A minibinder against a rhomboid-family membrane protein

The starting design was a 67-residue minibinder, two helices joined by a long aspartate-rich loop, set against a rhomboid-family integral membrane protein from Euzebya. All structures and effects here came from computational prediction, and none was confirmed by experiment.

Target: MTHPLLRRVRSLVNPIGPLDVRLATAWRRLIRRHPALDALAVNTTDLGSMYTVAGAAGLLAALGRRRDAADLAIVGTAAWFIGQESKRVFNRRRPFEADPALERLIKPPTGSSFPSGHATVAAAMATLMTRRSAGGRRWPWTAIAVWVPLTRIHVGVHYPGDTAAGAVLGWSIARSVERLVTTTRD

Starting design: MSFDFYFLYVNFVADLAENAPDADDADDADDPDDPDDPEAIARRRRIRRIIQLLGYLMYFLHPDYDQ

Predicted structure:
């Protein structure tokens, strides 16, 4: 039996499927595999891992930014958890699973392709950190939030729609959690 | 904080992440990785390098370095 909310969510994402397949195929064809680009994507895609967010929080604490460290730990944990649980709602095969021509470059992840956990975590981290940074210091965080999705598409483990949904989810989580933690402190 | 102490701390955090107990990532299975799997070892080393580079970047972007 399909829950009404689940049916509404699925109807919003169904049109993405055919476009996603065309976009992933176009990426493979137009962005020709190149050893340097493959290596760059493989070596940087884990900027969206929970380990990287935990490390960033620890580094913020060392820089004397203990409030930002605590907030990042909370936002990152929420993004990771909600991203992982959101995969239980969907059962989308990954590009490398559905089409051998869309080769994977990293260890095969399991679970649903939709939404991208790395994109969710990267977007959540960037959303918080851009709000806690001034001027040009925001751009490295924004660059990470854009780059991680591109690496997930490049290494063959997510469709563009997976990463877009993850980015929106991560942004939403970071904004919601930050509002909550700010309200509860005073 | 001086760069020397910060740099030591960056390496400590990076080593912790490389040697962390098995834990699920949002894109990984619930089961722990085989610790002898070459792909898993390589991923952990890449994560270590990412944290080291991020640590250098964050030091450069730290407002107090302008004091």
């Amino acid at each position: 039996m399909t829950h009404p909310l689940l049916r509404r969510v699925r109807s919003l994402v169904n049109p993405i499927g055919p476009l996603d397949v065309r976009l992933a195929t176009a990426w493979r064809r137009l962005i020709r595999r190149h050893p340097a680009l493959d290596a760059l994507a493989v070596n940087t895609t884990d900027l969206g891992s929970m380990y990287t967010v935990a490390g960033a929080a620890g580094l913020l604490a060392a820089l004397g930014r203990r409030r930002d460290a605590a907030d990042l730990a909370i936002v990152g944990t929420a993004a990771w958890f909600i991203g992982q649980e959101s995969k239980r709602v969907f059962n989308r095969r990954r590009p490398f699973e559905a089409d051998p021509a869309l080769e994977r470059l990293i260890k095969p992840p399991t679970g649903s392709s939709f939404p991208s956990g790395h994109a969710t975590v990267a977007a959540a981290m960037a959303t918080l950190m851009t709000r806690r940074s001034a001027g040009g210091r925001r751009w490295p965080w924004t660059a990470i939030a854009v780059w991680v999705p591109l690496t997930r598409i490049h290494v063959g483990v997510h469709y563009p729609g997976d990463t877009a949904a993850g980015a929106v989810l991560g942004w939403s989580i970071a904004r919601s959690v930050e509002r909550l933690v700010t309200t509860t402190r005073d | 904080m001086s760069f020397d102490f910060y740099f030591l701390y960056v390496n400590f955090v990076a080593d912790l992440a490389e040697n962390a107990p098995d834990a699920d990532d949002a894109d990984d299975a619930d089961d722990p990785d085989d610790p002898d799997d070459p792909e898993a070892i390589a991923r952990r080393r890449r994560i270590r390098r990412i944290i080291q580079l991020l640590g250098y970047l964050m030091y450069f972007l730290h407002p107090d370095y302008d004091q």

Both binder helices lay against a largely hydrophobic surface that included the target's Leu59 and Leu63. From the loop, binder Asp27 reached a polar site, forming a salt bridge with target Lys87. Each mutant was built on the best design so far, the template, and compared with it.

1. After Tyr9 to Arg, Val10 to Lys, Arg43 to Leu and Pro63 to Val, the binder likely bound far more loosely. It had no reliable pose. Tyr9 and Val10 had rested against target Leu59, a poor neighbour for charges, and Arg43 had paired with target Asp46. Either change could have mattered, and the template stayed.

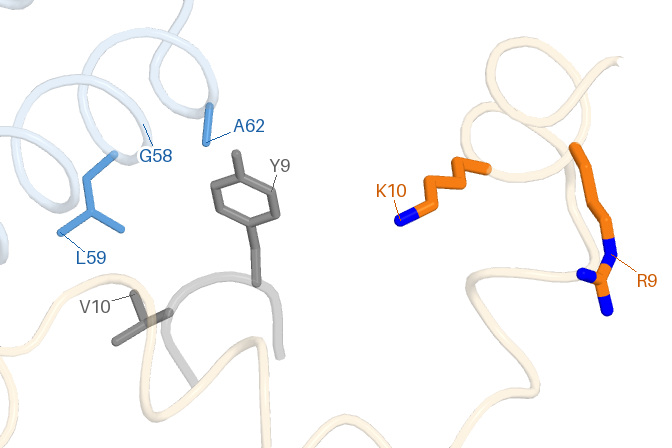
Tyr9 to Arg and Val10 to Lys overlaid near target Gly58, Leu59 and Ala62, with old side chains gray, new ones orange and target residues blue. In every panel, a dashed line is a polar contact in that particular model; the text follows the consensus of the predictions, so the two can differ.

2. Probably, Phe5 to Glu, Glu39 to Ala, Arg43 to Tyr and Ile50 to Leu left the binder holding the target more tightly. Salt bridges to target Arg104 and Asp46 disappeared, but Tyr43 lay against both Asp46 and Tyr51, suggesting that an aromatic ring suited that spot. Leu50 kept the isoleucine's contacts with target Thr44, Asp46 and Leu47, while position 5 stayed off the interface. No single mutation could be credited, and all four entered the template.

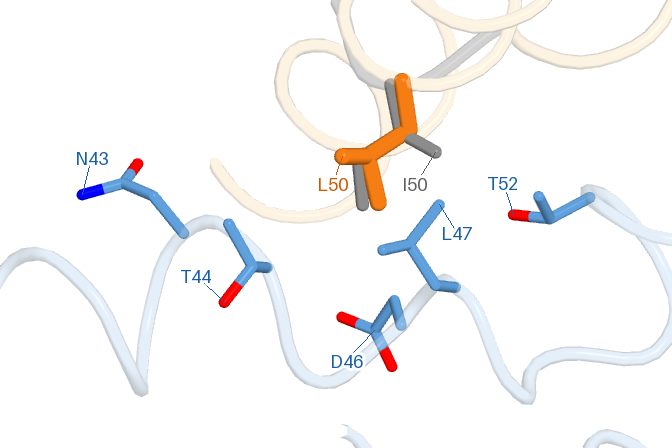
Ile50 to Leu beside target Thr44, Asp46 and Leu47.

3. Introducing Tyr6 to Leu, Ala29 to Pro, Tyr59 to Phe and Leu61 to Phe sharply lowered predicted affinity. The model could not place this mutant with confidence. Tyr6 had covered target Ala62 and Leu63, Ala29 had met Lys107 through Pro109, and Leu61 had touched Arg137 and Pro140. The replacements were all nonpolar, so shape or loop stiffness may have been the trouble. None was kept.

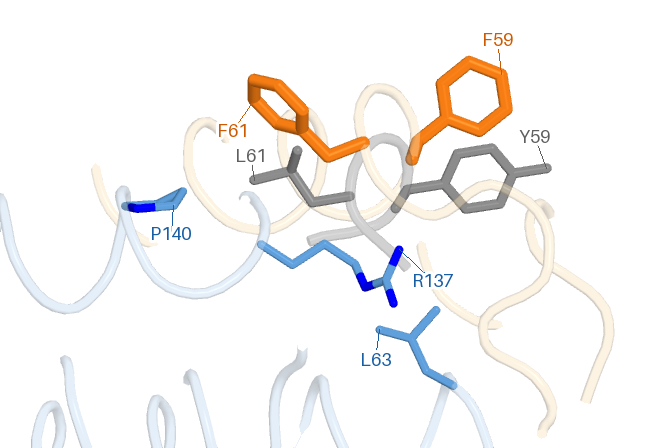
Leu61 to Phe and Tyr59 to Phe overlaid near target Leu63, Arg137 and Pro140.

4. With Pro32 to Ala, the binder was expected to bind more strongly. The proline had made no lasting contact and the alanine only grazed target Lys107, so contacts did not explain the gain. Removing the ring may have let the loop settle better. Ala32 joined the template.

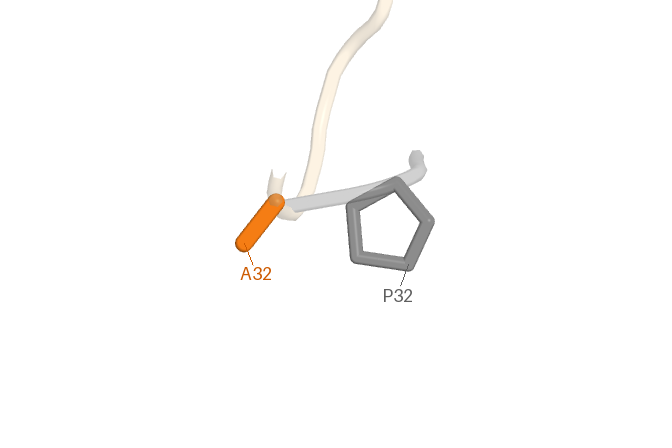
Pro32 to Ala, overlaid, with no target residue close enough to draw.

5. Tyr65 to Ala was tried, and modelled binding held about steady. In this template the tyrosine had no stable partner, while the alanine touched target Leu63. The ring seemed dispensable, but the mutation was not adopted here.

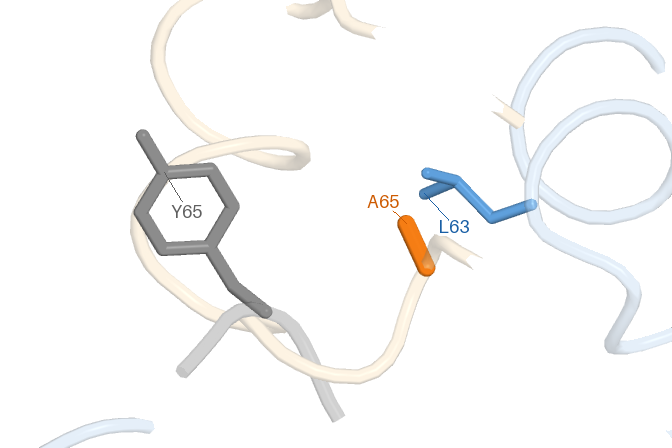
Tyr65 to Ala overlaid beside target Leu63.

6. After Pro21 to Leu, binding was likely much weaker. A backbone hydrogen bond to target Tyr51 gave way to simple packing, and binder Asp24 and Ala26 lost their backbone bonds to target Gln84. This proline probably held the loop in a useful shape, and it stayed.

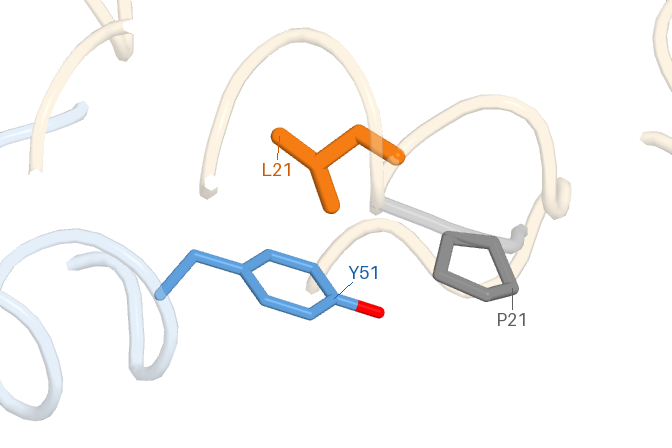
Pro21 to Leu overlaid beside target Tyr51.

7. Ala17 to Pro, Ala32 to Asn, Tyr43 to Glu and Leu50 to Met probably left the binder far less tightly bound. No dependable pose emerged. Tyr43 had touched target Asp46 and Tyr51 and hydrogen-bonded to Ser49, and a glutamate there risked repelling Asp46. Proline could also have disturbed the first helix. The template was unchanged.

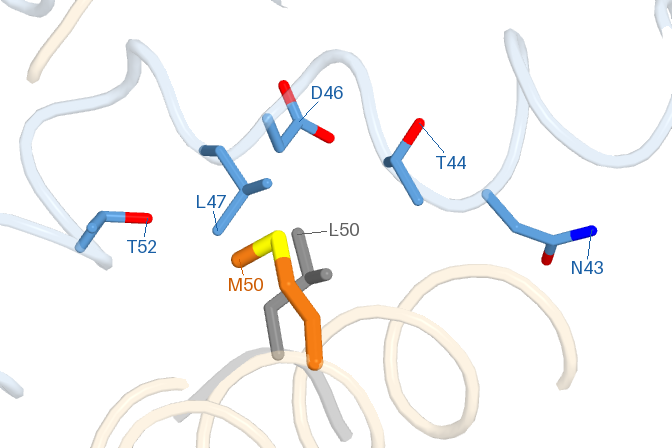
Leu50 to Met near target Thr44, Asp46 and Leu47.

8. Introducing Tyr9 to Phe, Asp30 to Thr, Leu50 to Asp and Ile51 to Pro greatly reduced computed affinity. Its placement became uncertain. Asp50 put a negative charge where leucine had nestled against target Asp46 and Leu47, and Pro51 put a helix breaker where isoleucine had met target Gly55. Both were plausible culprits, and the set was dropped.

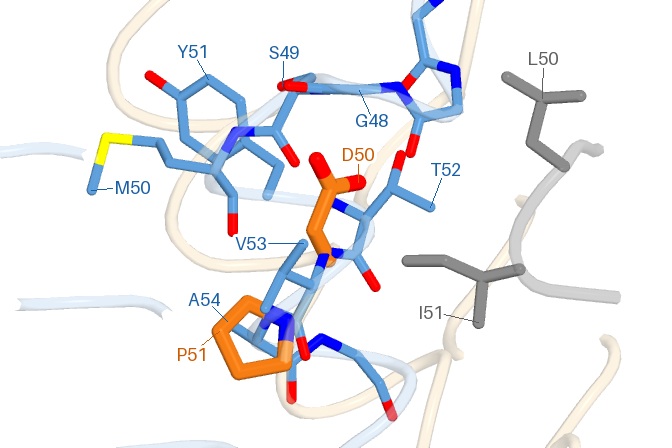
Leu50 to Asp and Ile51 to Pro overlaid on the target stretch from Asp46 to Gly55.

9. With Ala23 to Arg, Asp25 to Asn, Met58 to Lys and Tyr59 to Glu, the binder was predicted to bind much less strongly. It found no convincing position. Met58 had sat among target Leu59, Leu60, Leu63 and Trp141, where burying a lysine would be costly. Arginine may also have crowded Ala23's place beside target Met50 and Tyr51. The template stood.

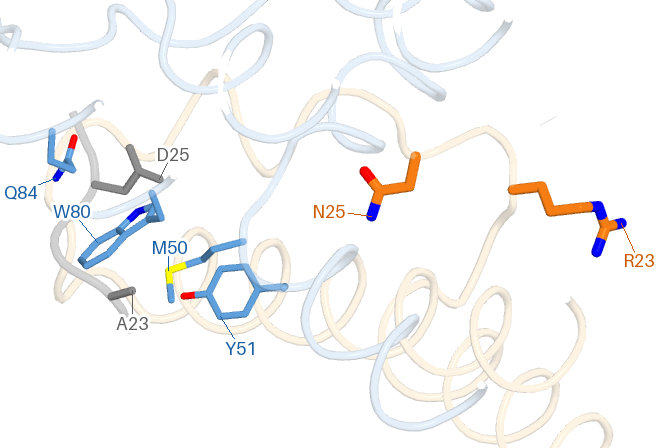
Ala23 to Arg and Asp25 to Asn overlaid near target Met50, Tyr51, Trp80 and Gln84.

10. His62 to Asp, Pro63 to Lys, Tyr65 to Ala and Asp66 to Asn were tried together, and modelled binding rose. Asp62 still touched target Leu63, though without the histidine's hydrogen bond or its contact with Arg65. Ala65 now met target Arg137, as did the backbone of binder Asp64, while Lys63 and Asn66 had no regular partners. Since Ala65 alone had been neutral, the gain probably needed other members of the set, perhaps by rearranging the helix end. All four were carried forward.

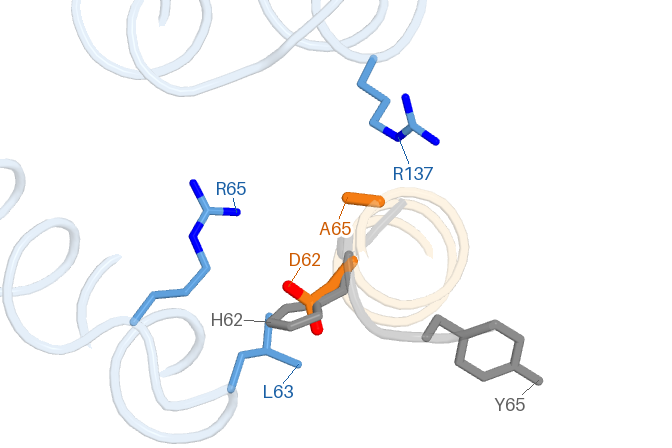
His62 to Asp and Tyr65 to Ala near target Leu63, Arg65 and Arg137.

11. After Ala17 to Ser, Ala26 to Lys, Asp31 to Leu and Ala65 to Pro, the binder likely held on far more loosely. Lys26 kept the alanine's backbone bonds and added one to target Arg94, but brought a positive charge close to Arg88. Leu31 lost the hydrogen bond to target Tyr51, and Pro65 lost touch with Arg137. Repulsion and lost contacts may both have contributed. Nothing was retained.

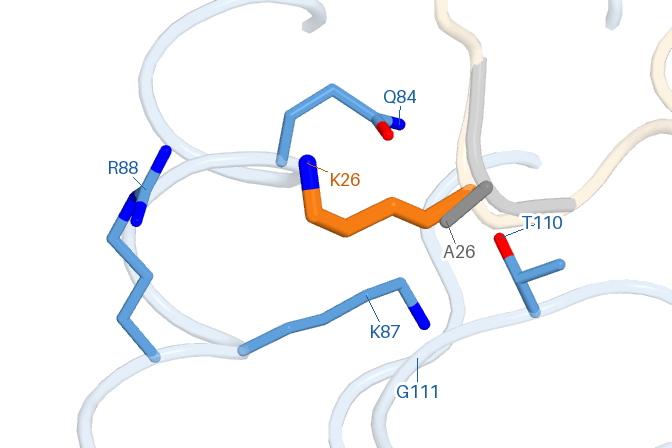
Ala26 to Lys near target Gln84, Lys87, Arg88 and Thr110.

12. Ala26 to His probably left the binder attached much less tightly. Histidine preserved the backbone bonds to target Gln84 and Thr110 and added packing against Gln84 and Gly111. Farther along, however, binder Asp30 lost its hydrogen bond to target Lys107, and Asp31 and Tyr43 came away from Tyr51. The larger side chain seemed to displace the loop, so alanine remained.

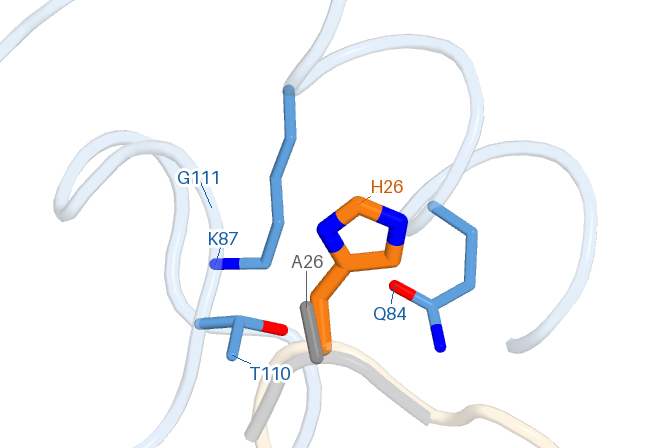
Ala26 to His among target Gln84, Lys87, Thr110 and Gly111.

13. Introducing Tyr6 to Phe, Ala26 to Leu, Leu54 to Met and Gly55 to Arg cut predicted affinity steeply. No trustworthy pose remained. Leucine again added bulk at position 26, and Arg55 placed a long, charged side chain where glycine had just brushed target Leu59. Either might have spoiled the fit, and the template stayed.

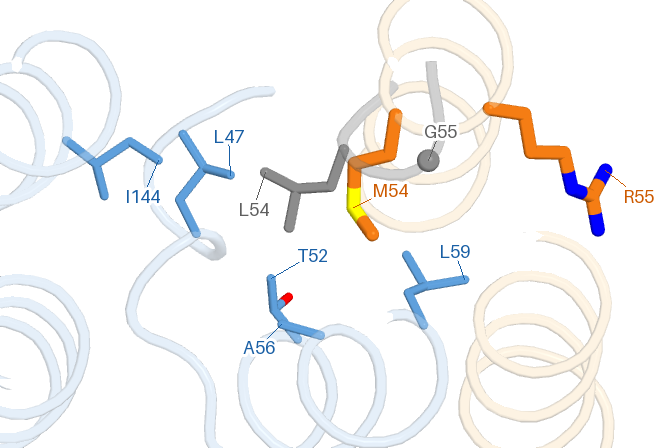
Leu54 to Met and Gly55 to Arg overlaid near target Leu47, Ala56 and Leu59.

14. With Ala26 to Ser, Asp30 to Trp, Arg46 to Asn and Leu61 to Glu, the binder was expected to bind less strongly. Serine reproduced the alanine's contacts, so the cost may have lain elsewhere. Trp30 lost target Ile106 and the hydrogen bond to Lys107, Asn46 bonded to target Asn43 but no longer reached Val42, and Glu61 gave up Pro140. The mutant was set aside.

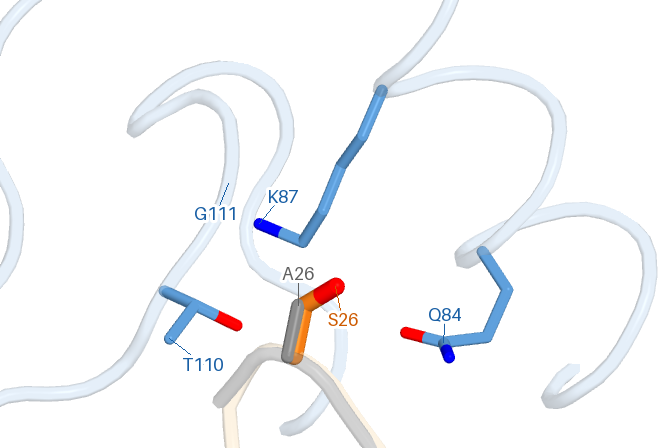
Ala26 to Ser near target Gln84, Lys87 and Thr110.

15. Tyr6 to Phe, Asp25 to Asn, Ile47 to Leu and Tyr59 to Phe were tried, and modelled binding dropped sharply. The pose was unreliable despite such conservative substitutions. Asp25 had hydrogen-bonded to target Trp80, and Ile47 had fitted against Asp46 and Tyr51, but these contacts did not reveal the cause. None was adopted.

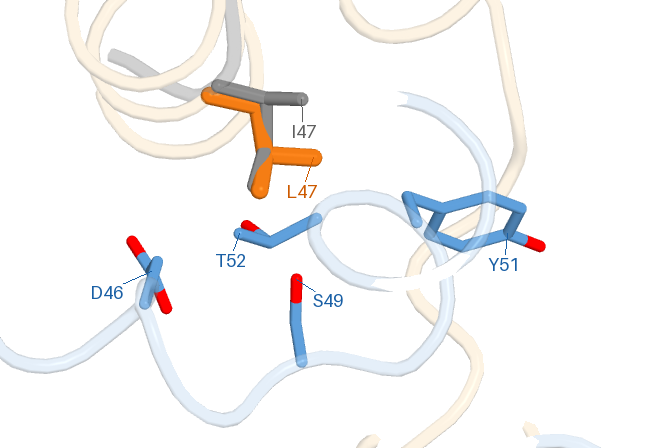
Ile47 to Leu near target Asp46, Ser49 and Tyr51.

16. After Asp27 to Ser, Asp28 to Lys, Ala39 to Ser and Tyr43 to Leu, binding was likely far looser. The model settled on no clear arrangement. Asp27 had formed salt bridges with target Lys87 and Arg94 and hydrogen bonds with Gly117 and His158, a network that short, neutral serine could hardly sustain. Lys28 might have relieved repulsion from target Asp46, but it replaced a hydrogen-bonding partner of His118. The template was kept.

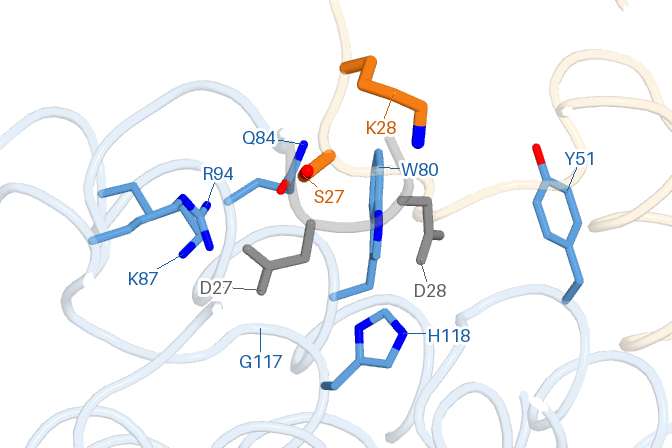
Asp27 to Ser and Asp28 to Lys overlaid near target Lys87, Arg94, Gly117 and His118.

17. Arg46 to Phe probably left the binder gripping the target far less tightly. This mutation alone erased any credible pose. Arginine had lain along target Val42 and Asn43 and hydrogen-bonded to the Val42 backbone. Phenylalanine cannot make that bond, and the earlier asparagine had also missed it, so a long donor seemed to suit the site. Arg46 remained.

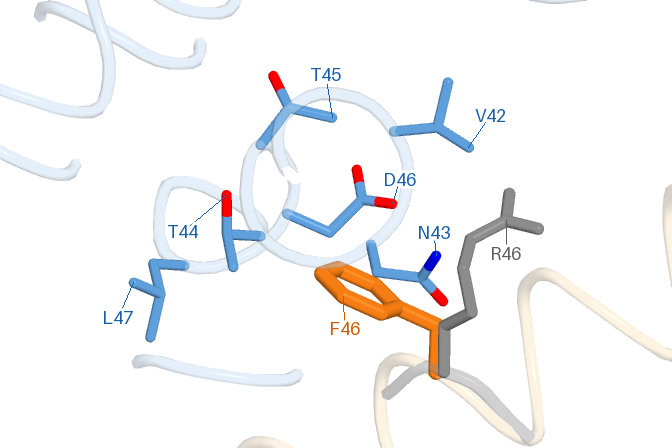
Arg46 to Phe overlaid near target Val42, Asn43 and Asp46.

The best design was mutant 10, predicted to bind far better than the start, with a confidently modelled interface. It carried Glu5, Ala32, Ala39, Tyr43, Leu50, Asp62, Lys63, Ala65 and Asn66.

Final design: MSFDEYFLYVNFVADLAENAPDADDADDADDADDPDDPAAIAYRRRIRRLIQLLGYLMYFLDKDANQ

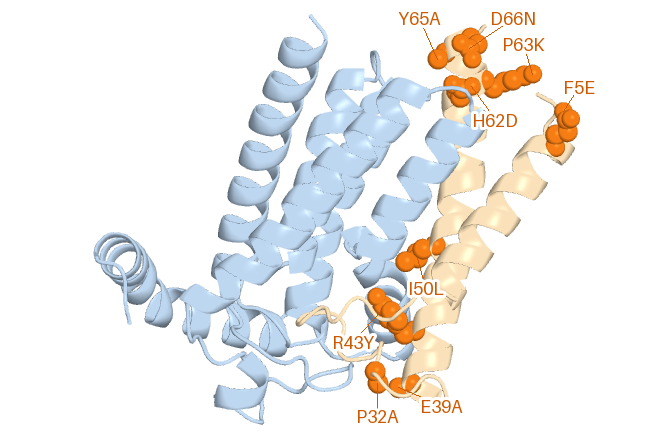
The final complex, with the target pale blue, the binder pale orange and side chains changed from the start as orange spheres.

For this target, the predictions favored nonpolar helix faces: binder Tyr6, Val10, Val13 and Met58 against the patch around target Leu59 and Leu63, Leu50 against Leu47, and Leu61 against Pro140. They favored a long hydrogen-bond donor at binder position 46 and, with less direct evidence, an aromatic ring at 43. In the loop they favored proline at 21, alanine at 26 and 32, and an acidic residue at 27 facing target Lys87 and Arg94. The clearest things to avoid were bulk at 26 and the loss of Pro21 or Arg46. Charges on the hydrophobic faces and prolines within the helices also looked unfavorable, though these were tested only in combination.